# Shaping a minibinder against sulfur reduction protein DsrE

The starting design is a 63-residue minibinder that lays one strand alongside a strand of bacterial sulfur reduction protein DsrE and rests a helix on the adjoining surface. All structures here are predicted, and the outcomes are computed from them rather than measured.

Target sequence: MTTLFILNHAPYGTEHCYNALRLAGALVKRDDGGTVTVFLMADAILAAKAGQTTPEGYYNIERMLKRVLAGKGEVLLCGTCMDARGQTVEADKVLVF

Starting design: SISLEVIKDILKFLDKYFDKFDNNQKLTAEQIEELKKIAKKNDILIVLVGAGAGEPDIFFVPN

The predicted pose of the binder on its target:
């Protein structure tokens, strides 16, 4: 089974990325979790930005995304979304559409 | 790895209905039905986060 997560909300200020990456992280830990792919578009591409700092006791989206990658999840980014936001992020796959 | 066929179908859908610059877009029920057909065709589970019609904020597109 392949599970594809589509994220388009900012990584902070709302719970969308946190909830999605918590679920994706749980799936990548399971033997029966299958293949997990996370597609980041619009403001969600900021989840992949390096050097995110958060207060003690608060979640860190960069760390949660790294846990998905460590579990062999795949992360895809919208290339035009990054260009529009002046962002450069190294990723396995950047999609232009 | 997610297949090229799946990527092609998803990108065609996103290019048709999503503004790449707007992070607050929600899909209509009809657009979600189209996405269900893509999920079924490709035998994948799609998880929309904050982009589905109405509530809840996390919407599972069944295969």
């Amino acid at each position: 089974m392949t599970t594809l997560f589509i994220l388009n909300h900012a990584p902070y200020g709302t719970e969308h990325c946190y909830n999605a990456l918590r679920l994706a992280g749980a799936l990548v830990k399971r033997d029966d979790g299958g293949t997990v792919t996370v597609f980041l578009m619009a403001d969600a591409i900021l989840a992949a930005k390096a050097g995110q700092t958060t207060p003690e006791g608060y979640y860190n989206i960069e760390r949660m995304l790294k846990r998905v990658l460590a579990g062999k999840g795949e992360v895809l980014l919208c290339g035009t979304c990054m260009d529009a936001r002046g962002q450069t992020v190294e990723a396995d796959k950047v999609l232009v559409f | 790895s997610i297949s090229l066929e799946v990527i092609k179908d998803i990108l065609k859908f996103l290019d048709k209905y999503f503004d790449k610059f707007d992070n607050n877009q929600k899909l209509t029920a009809e657009q979600i039905e189209e996405l269900k057909k893509i999920a079924k065709k490709n035998d994948i589970l799609i998880v929309l986060v904050g982009a589905g019609a109405g509530e809840p904020d996390i919407f599972f597109v069944p295969n």

In the binder's first strand, L45 and V47 form backbone hydrogen bonds with target T2, L4 and I6, while V49 nestles among target L7, H16 and A20. The binder helix brings I10, L11, L14 and F18 against a hydrophobic patch made of target L4, F39, M41 and F97. Farther along the binder, D57, I58 and F60 meet a target helix at H16, N19 and L23.

Each design below is made from, and compared with, the incumbent, meaning the best design so far. Substitutions always refer to the binder.

## The paired strand and the neighboring helix

V49D, in the first strand, produces a large predicted loss. Aspartate keeps valine's contacts with target L7 and H16 and adds a backbone hydrogen bond to I6, but no longer reaches A20. Binder D57 and I58 also lose contacts with the target helix. The likely cost is placing a charge in a largely nonpolar site.

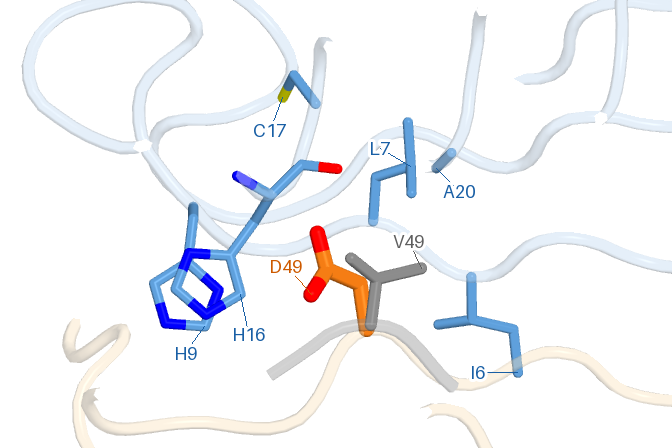
V49D is shown with the old side chain in gray, the new one in orange, and target residues including L7, H16 and A20 in blue. Only one of the repeated predictions is pictured each time, with dashes for its possible hydrogen bonds; some don't hold up in repeat predictions, and the text doesn't count them.

With K20N+D43M, the design ranks far lower. Binder K20 lies against target T80 and C81 in the incumbent, whereas binder D43, in a loop, has no consistent partner. The variant cannot be placed reliably on the target, so its contacts offer no explanation and neither substitution can be singled out.

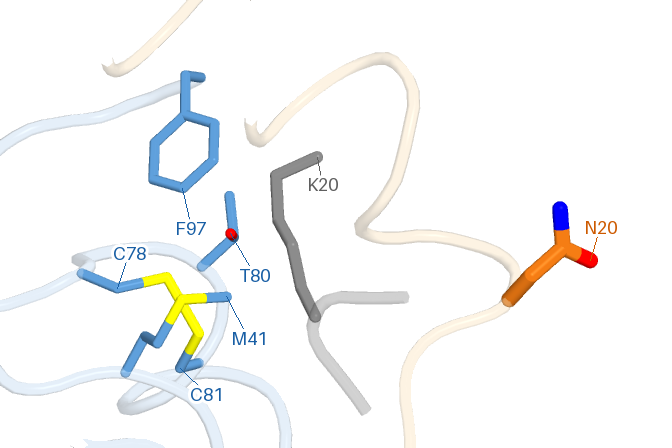
K20N is shown near target T80 and C81, with the variant laid onto the earlier design's pose.

The helix pair F18S+F21L is expected to hurt badly. The phenylalanines originally touch target M41 and A84, respectively, and without them the prediction finds no dependable arrangement. Removing both rings plausibly leaves too little nonpolar surface to seat this end of the helix.

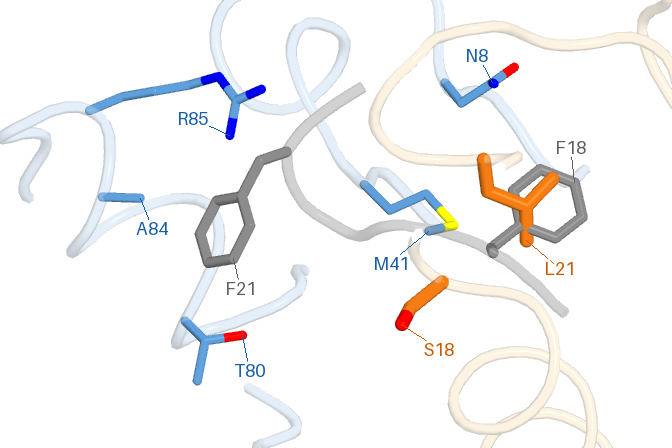
F18S+F21L appears near target M41 and A84, with the variant superimposed on the earlier design's pose.

V47I adds one carbon to a side chain in the paired strand, and the modelled interface deteriorates sharply. Isoleucine retains the backbone bonds to target L4 and I6 and the contact with F5, and also reaches T3. These contacts do not explain the loss, though the site may have little room for extra bulk.

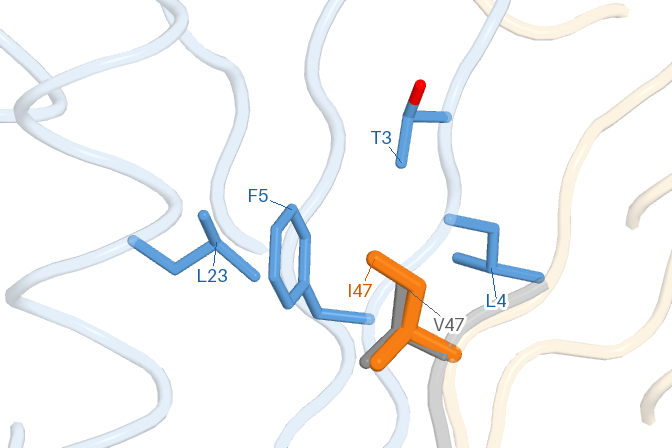
V47I is shown beside target T3, L4, F5 and L23.

D15K reverses a charge on the helix and is predicted to be highly damaging. Aspartate has no regular partner, while lysine lies against target F97 and hydrogen-bonds to its backbone. However, binder I2 loses its bond to target E74, and binder I10 and L14 lose target L4 and F39, respectively. The new attachment may come at the price of a less well seated helix.

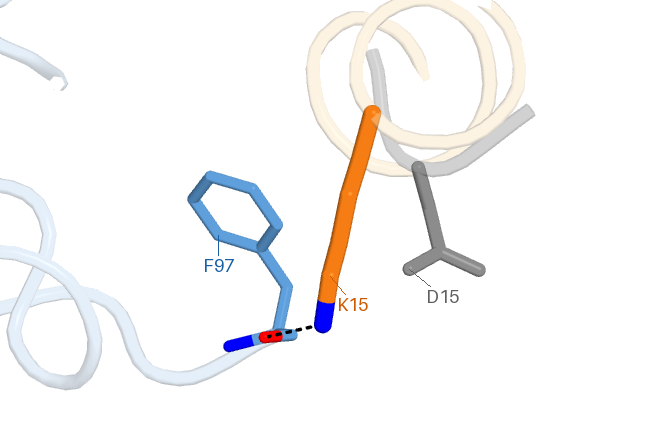
D15K is shown next to target F97.

L45K+D57L ranks far below the incumbent. Binder L45 normally pairs with the target strand and touches M1 and T3, while the loop residue D57 meets target H16. The variant has no reliable placement. Adding charge at the first site or removing it at the second could be responsible.

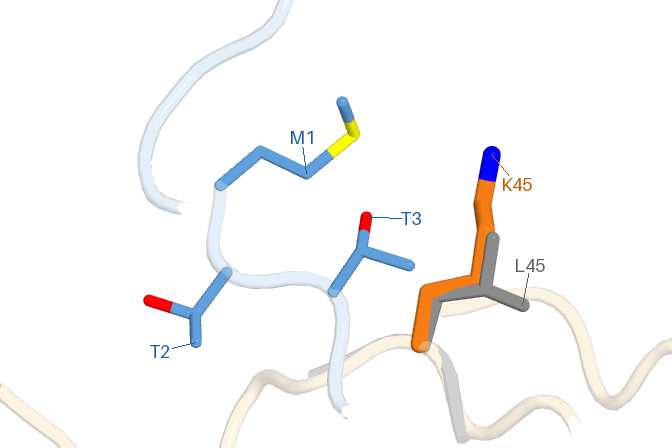
L45K is shown with target M1, T2 and T3.

For V49W, the predicted loss is large. Valine fits among target L7, H16 and A20, but tryptophan leaves the binder's position uncertain. Taken with V49D, this suggests that the site needs a side chain that is both small and nonpolar.

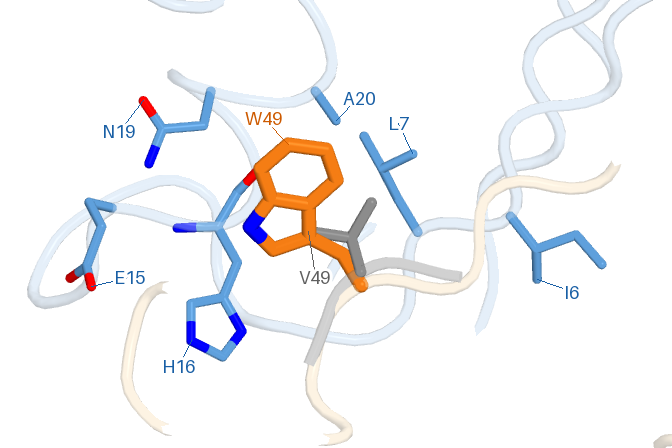
V49W is shown among target L7, H16, N19 and A20.

## The binder's amino terminus, helix and strands

I7R, in the helix, is predicted to be advantageous. Isoleucine makes no lasting target contact, whereas arginine forms a salt bridge with target E74. Its length and positive charge probably account for the gain. Contacts also shift along the helix: binder L14 gains target I6 and binder F18 gains target C81, while binder F21 trades target A84 for a backbone hydrogen bond to N8. This design becomes the incumbent, and R7 is carried forward.

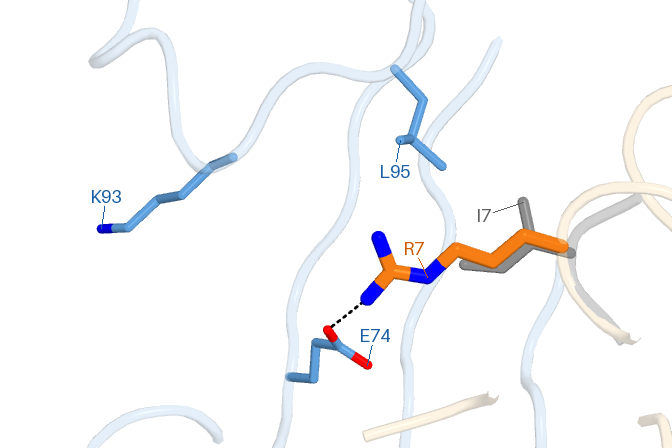
I7R is shown with target E74, K93 and L95.

On this background, D15K+V47I ranks far lower. Lysine, like the aspartate it replaces, only grazes target F97, and isoleucine again adds target T3. The recently gained contacts of binder L14 with target I6 and of binder F21 with target N8 disappear. Each substitution is unfavorable alone in the starting design, and R7 does not rescue the pair.

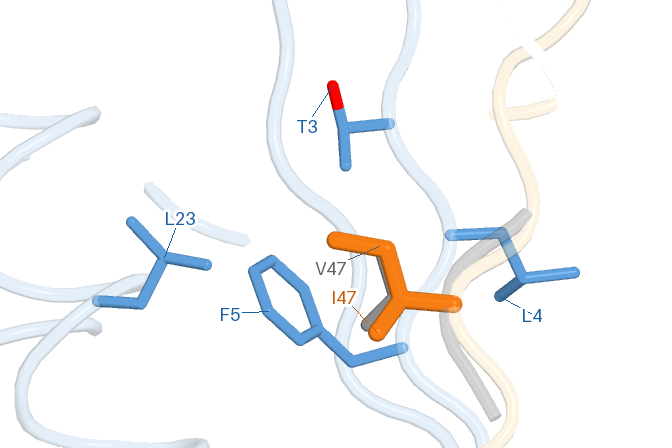
V47I is shown against target T3, L4, F5 and L23.

I10V+D22E, two conservative helix substitutions, is expected to hurt. Valine still touches target L4, and glutamate keeps the salt bridge that the incumbent's D22 makes with target R85, but binder L11 loses target L95. A shorter side chain at position 10 may loosen the packing, although this design does not separate the two effects.

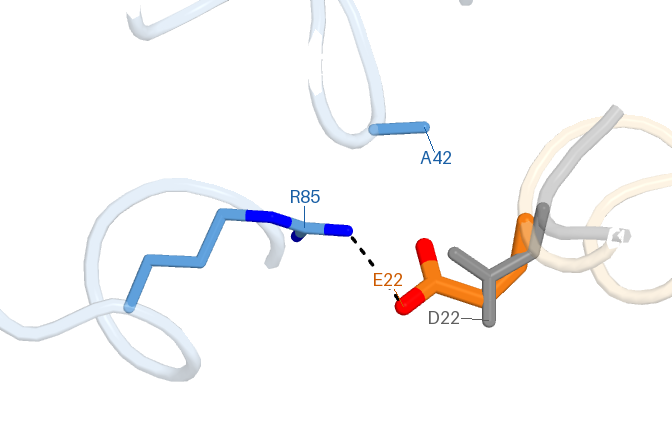
D22E is shown near target A42 and R85.

Under R7Y+I58H, the modelled interface deteriorates greatly. Tyrosine replaces the salt bridge to target E74 with a hydrogen bond and leans on target L76 and L95. In the second strand, histidine gives up isoleucine's contact with target N19, and binder F60 leaves target L23. Both the lost charge pair and the looser hold on the target helix could contribute.

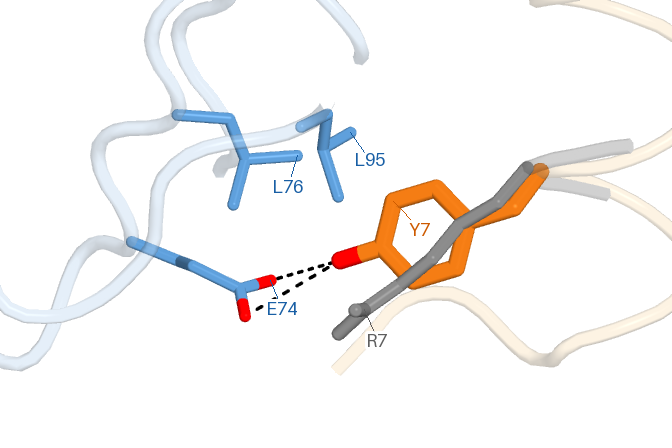
R7Y is shown with target E74, L76 and L95.

I2L+D22E yields a predicted gain. In the amino-terminal loop, leucine keeps the contact with target T37 and the backbone hydrogen bond to E74, and reaches L4, which the incumbent's isoleucine does not. Glutamate preserves the bridge to target R85. Elsewhere, binder D57 gains a hydrogen bond to target H16 and binder I58 reaches target A20, though binder G50 loses its bond to target H9.

Since D22E also occurs in a lower-ranked design, leucine's shape is a plausible source of the gain, but neither substitution is tested alone. Both join R7 in the new incumbent.

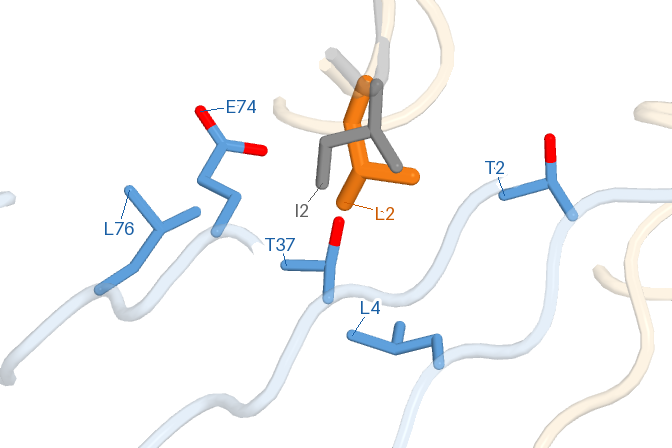
I2L is shown among target L4, T37 and E74.

## The hydrophobic patch and its rim

L14H, midway along the helix, is predicted to be severely damaging. Leucine touches target I6, F39, M41 and F97; histidine keeps only M41 and adds C78. Binder L11 also loses target F39 and L95. A polar ring appears to be a poor replacement for leucine at the center of this nonpolar patch.

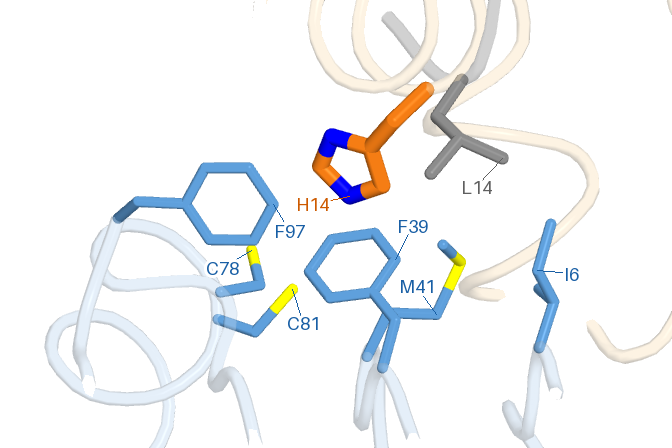
L14H is shown amid target I6, F39, M41, C78 and F97.

The R7M design ranks lower. Methionine rests against target L76 but cannot form the salt bridge with E74, and binder L2 loses its backbone bond to that same glutamate. Because methionine is also long and flexible, the comparison supports the inference that arginine's charged tip matters.

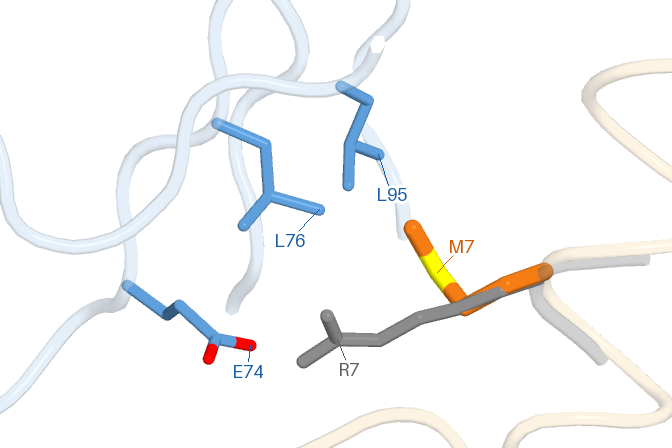
R7M is shown beside target E74, L76 and L95.

I46Y, in the first strand, brings a large predicted loss. Isoleucine only brushes target L4 and I6, whereas tyrosine meets T3 and makes a backbone hydrogen bond with L4. Meanwhile, binder L2, L11 and D15 lose target L4, L95 and F97, respectively. The bulky ring may shift the binder as a whole, so a position with little contact is not necessarily free to change.

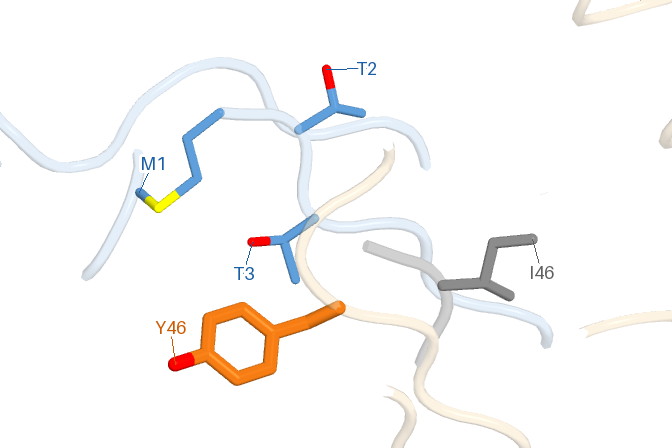
I46Y is shown near target M1, T2 and T3, with the old binder laid onto the new pose.

## The binder's loops and strands

L2Y+D57T changes two loops and is expected to hurt considerably. Tyrosine keeps target T37 and adds L76, but loses L4 and the backbone bond to E74. Threonine retains neither aspartate's hydrogen bond nor its packing with target H16. Two separate attachments are disturbed, and either could drive the result.

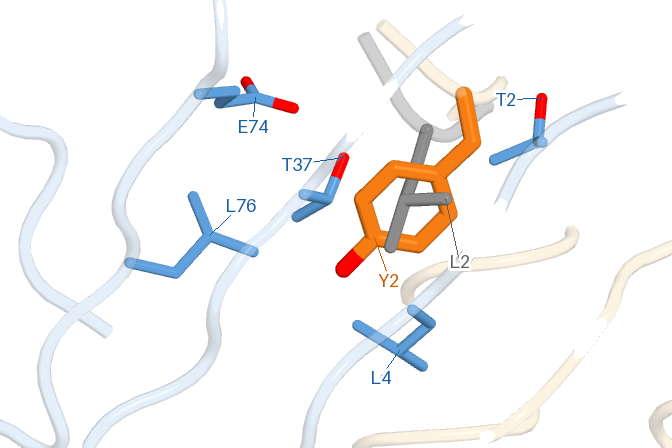
L2Y is shown with target L4, T37, E74 and L76.

The modelled interface deteriorates steeply with L48F+D57N. In the first strand, phenylalanine touches target I6 just as leucine does. Asparagine loses the hydrogen bond to target H16 and merely skims H16 and N19, while the binder helix sheds contacts with target L95 and F97. Extra bulk at position 48, lost charge at 57, or both may be the cause.

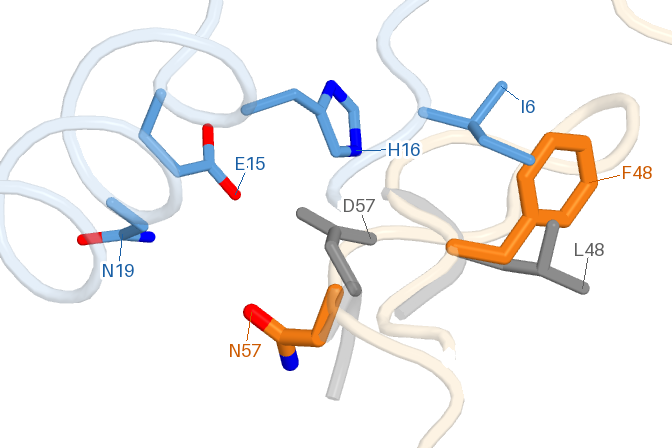
L48F+D57N is shown with target I6, H16 and N19.

N24L+I58T ranks much lower. Loop position 24 exchanges its contact with target H9 for one with M41 and a backbone hydrogen bond to N8. Threonine loses isoleucine's hold on target N19 and A20, and binder D57 and F60 also disengage. The resemblance to the design containing I58H suggests that a nonpolar residue at 58 helps seat the second strand, although both designs carry another substitution.

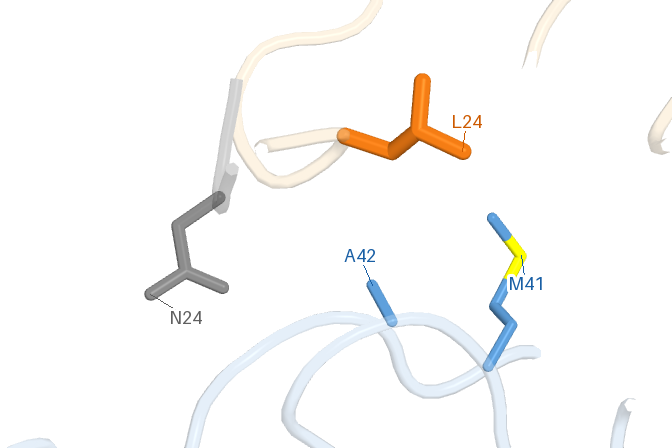
N24L is shown near target M41 and A42, with the old binder superimposed on the new pose.

L45Q+L48S makes the first strand more polar and is predicted to be very damaging. Glutamine preserves the backbone bonds to target T2 and L4 but touches M1 instead of T3. Serine makes a backbone bond with target I6 in place of leucine's packing there, and binder L2 and I10 both lose target L4. Strand pairing seems insufficient without the nonpolar side chains around it.

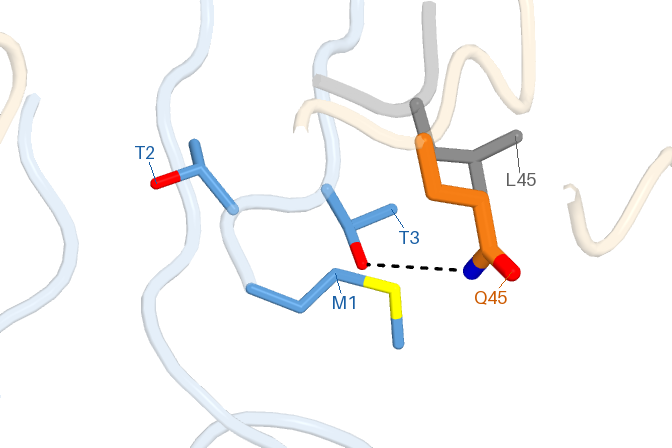
L45Q is shown alongside target M1, T2 and T3.

## The whole interface

The best design overall is I2L+I7R+D22E. It ranks far higher than the starting design, and its interface is predicted with confidence.

Final design: SLSLEVRKDILKFLDKYFDKFENNQKLTAEQIEELKKIAKKNDILIVLVGAGAGEPDIFFVPN

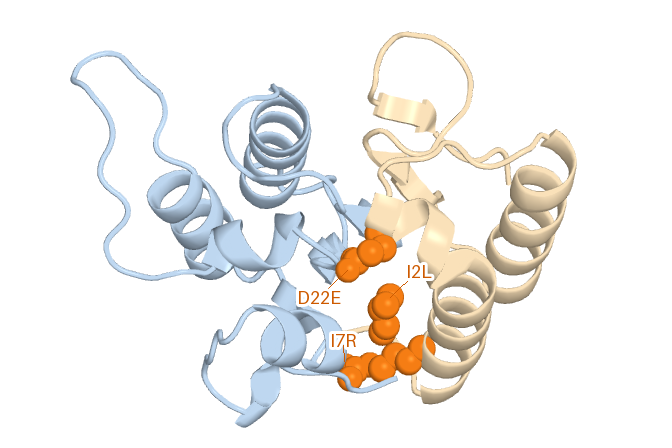
The final complex shows the target in pale blue and the binder in pale orange, with the side chains of I2L+I7R+D22E as orange spheres.

The predictions favor a binder strand that pairs with target T2, L4 and I6 and carries aliphatic side chains at positions 45 to 49, with valine preferred at 47 and 49. Beside it, they favor a nonpolar helix face of I10, L11, L14, F18 and F21, with L14 central to the patch formed by target I6, F39, M41 and F97.

Around this core, the clearest predicted preference is for arginine at binder position 7, opposite target E74. Designs with paired substitutions give less direct support for leucine at 2 against target L4 and T37, aspartate at 57 beside target H16, and isoleucine at 58 against target N19 and A20. Either acidic residue at binder position 22 reaches target R85.

The predictions disfavor extra bulk at binder positions 46, 47 and 49, polar side chains in the paired strand or at 14, and lysine at 15. Above all, they favor adding a contact at the rim only when the closely fitted nonpolar core stays in place.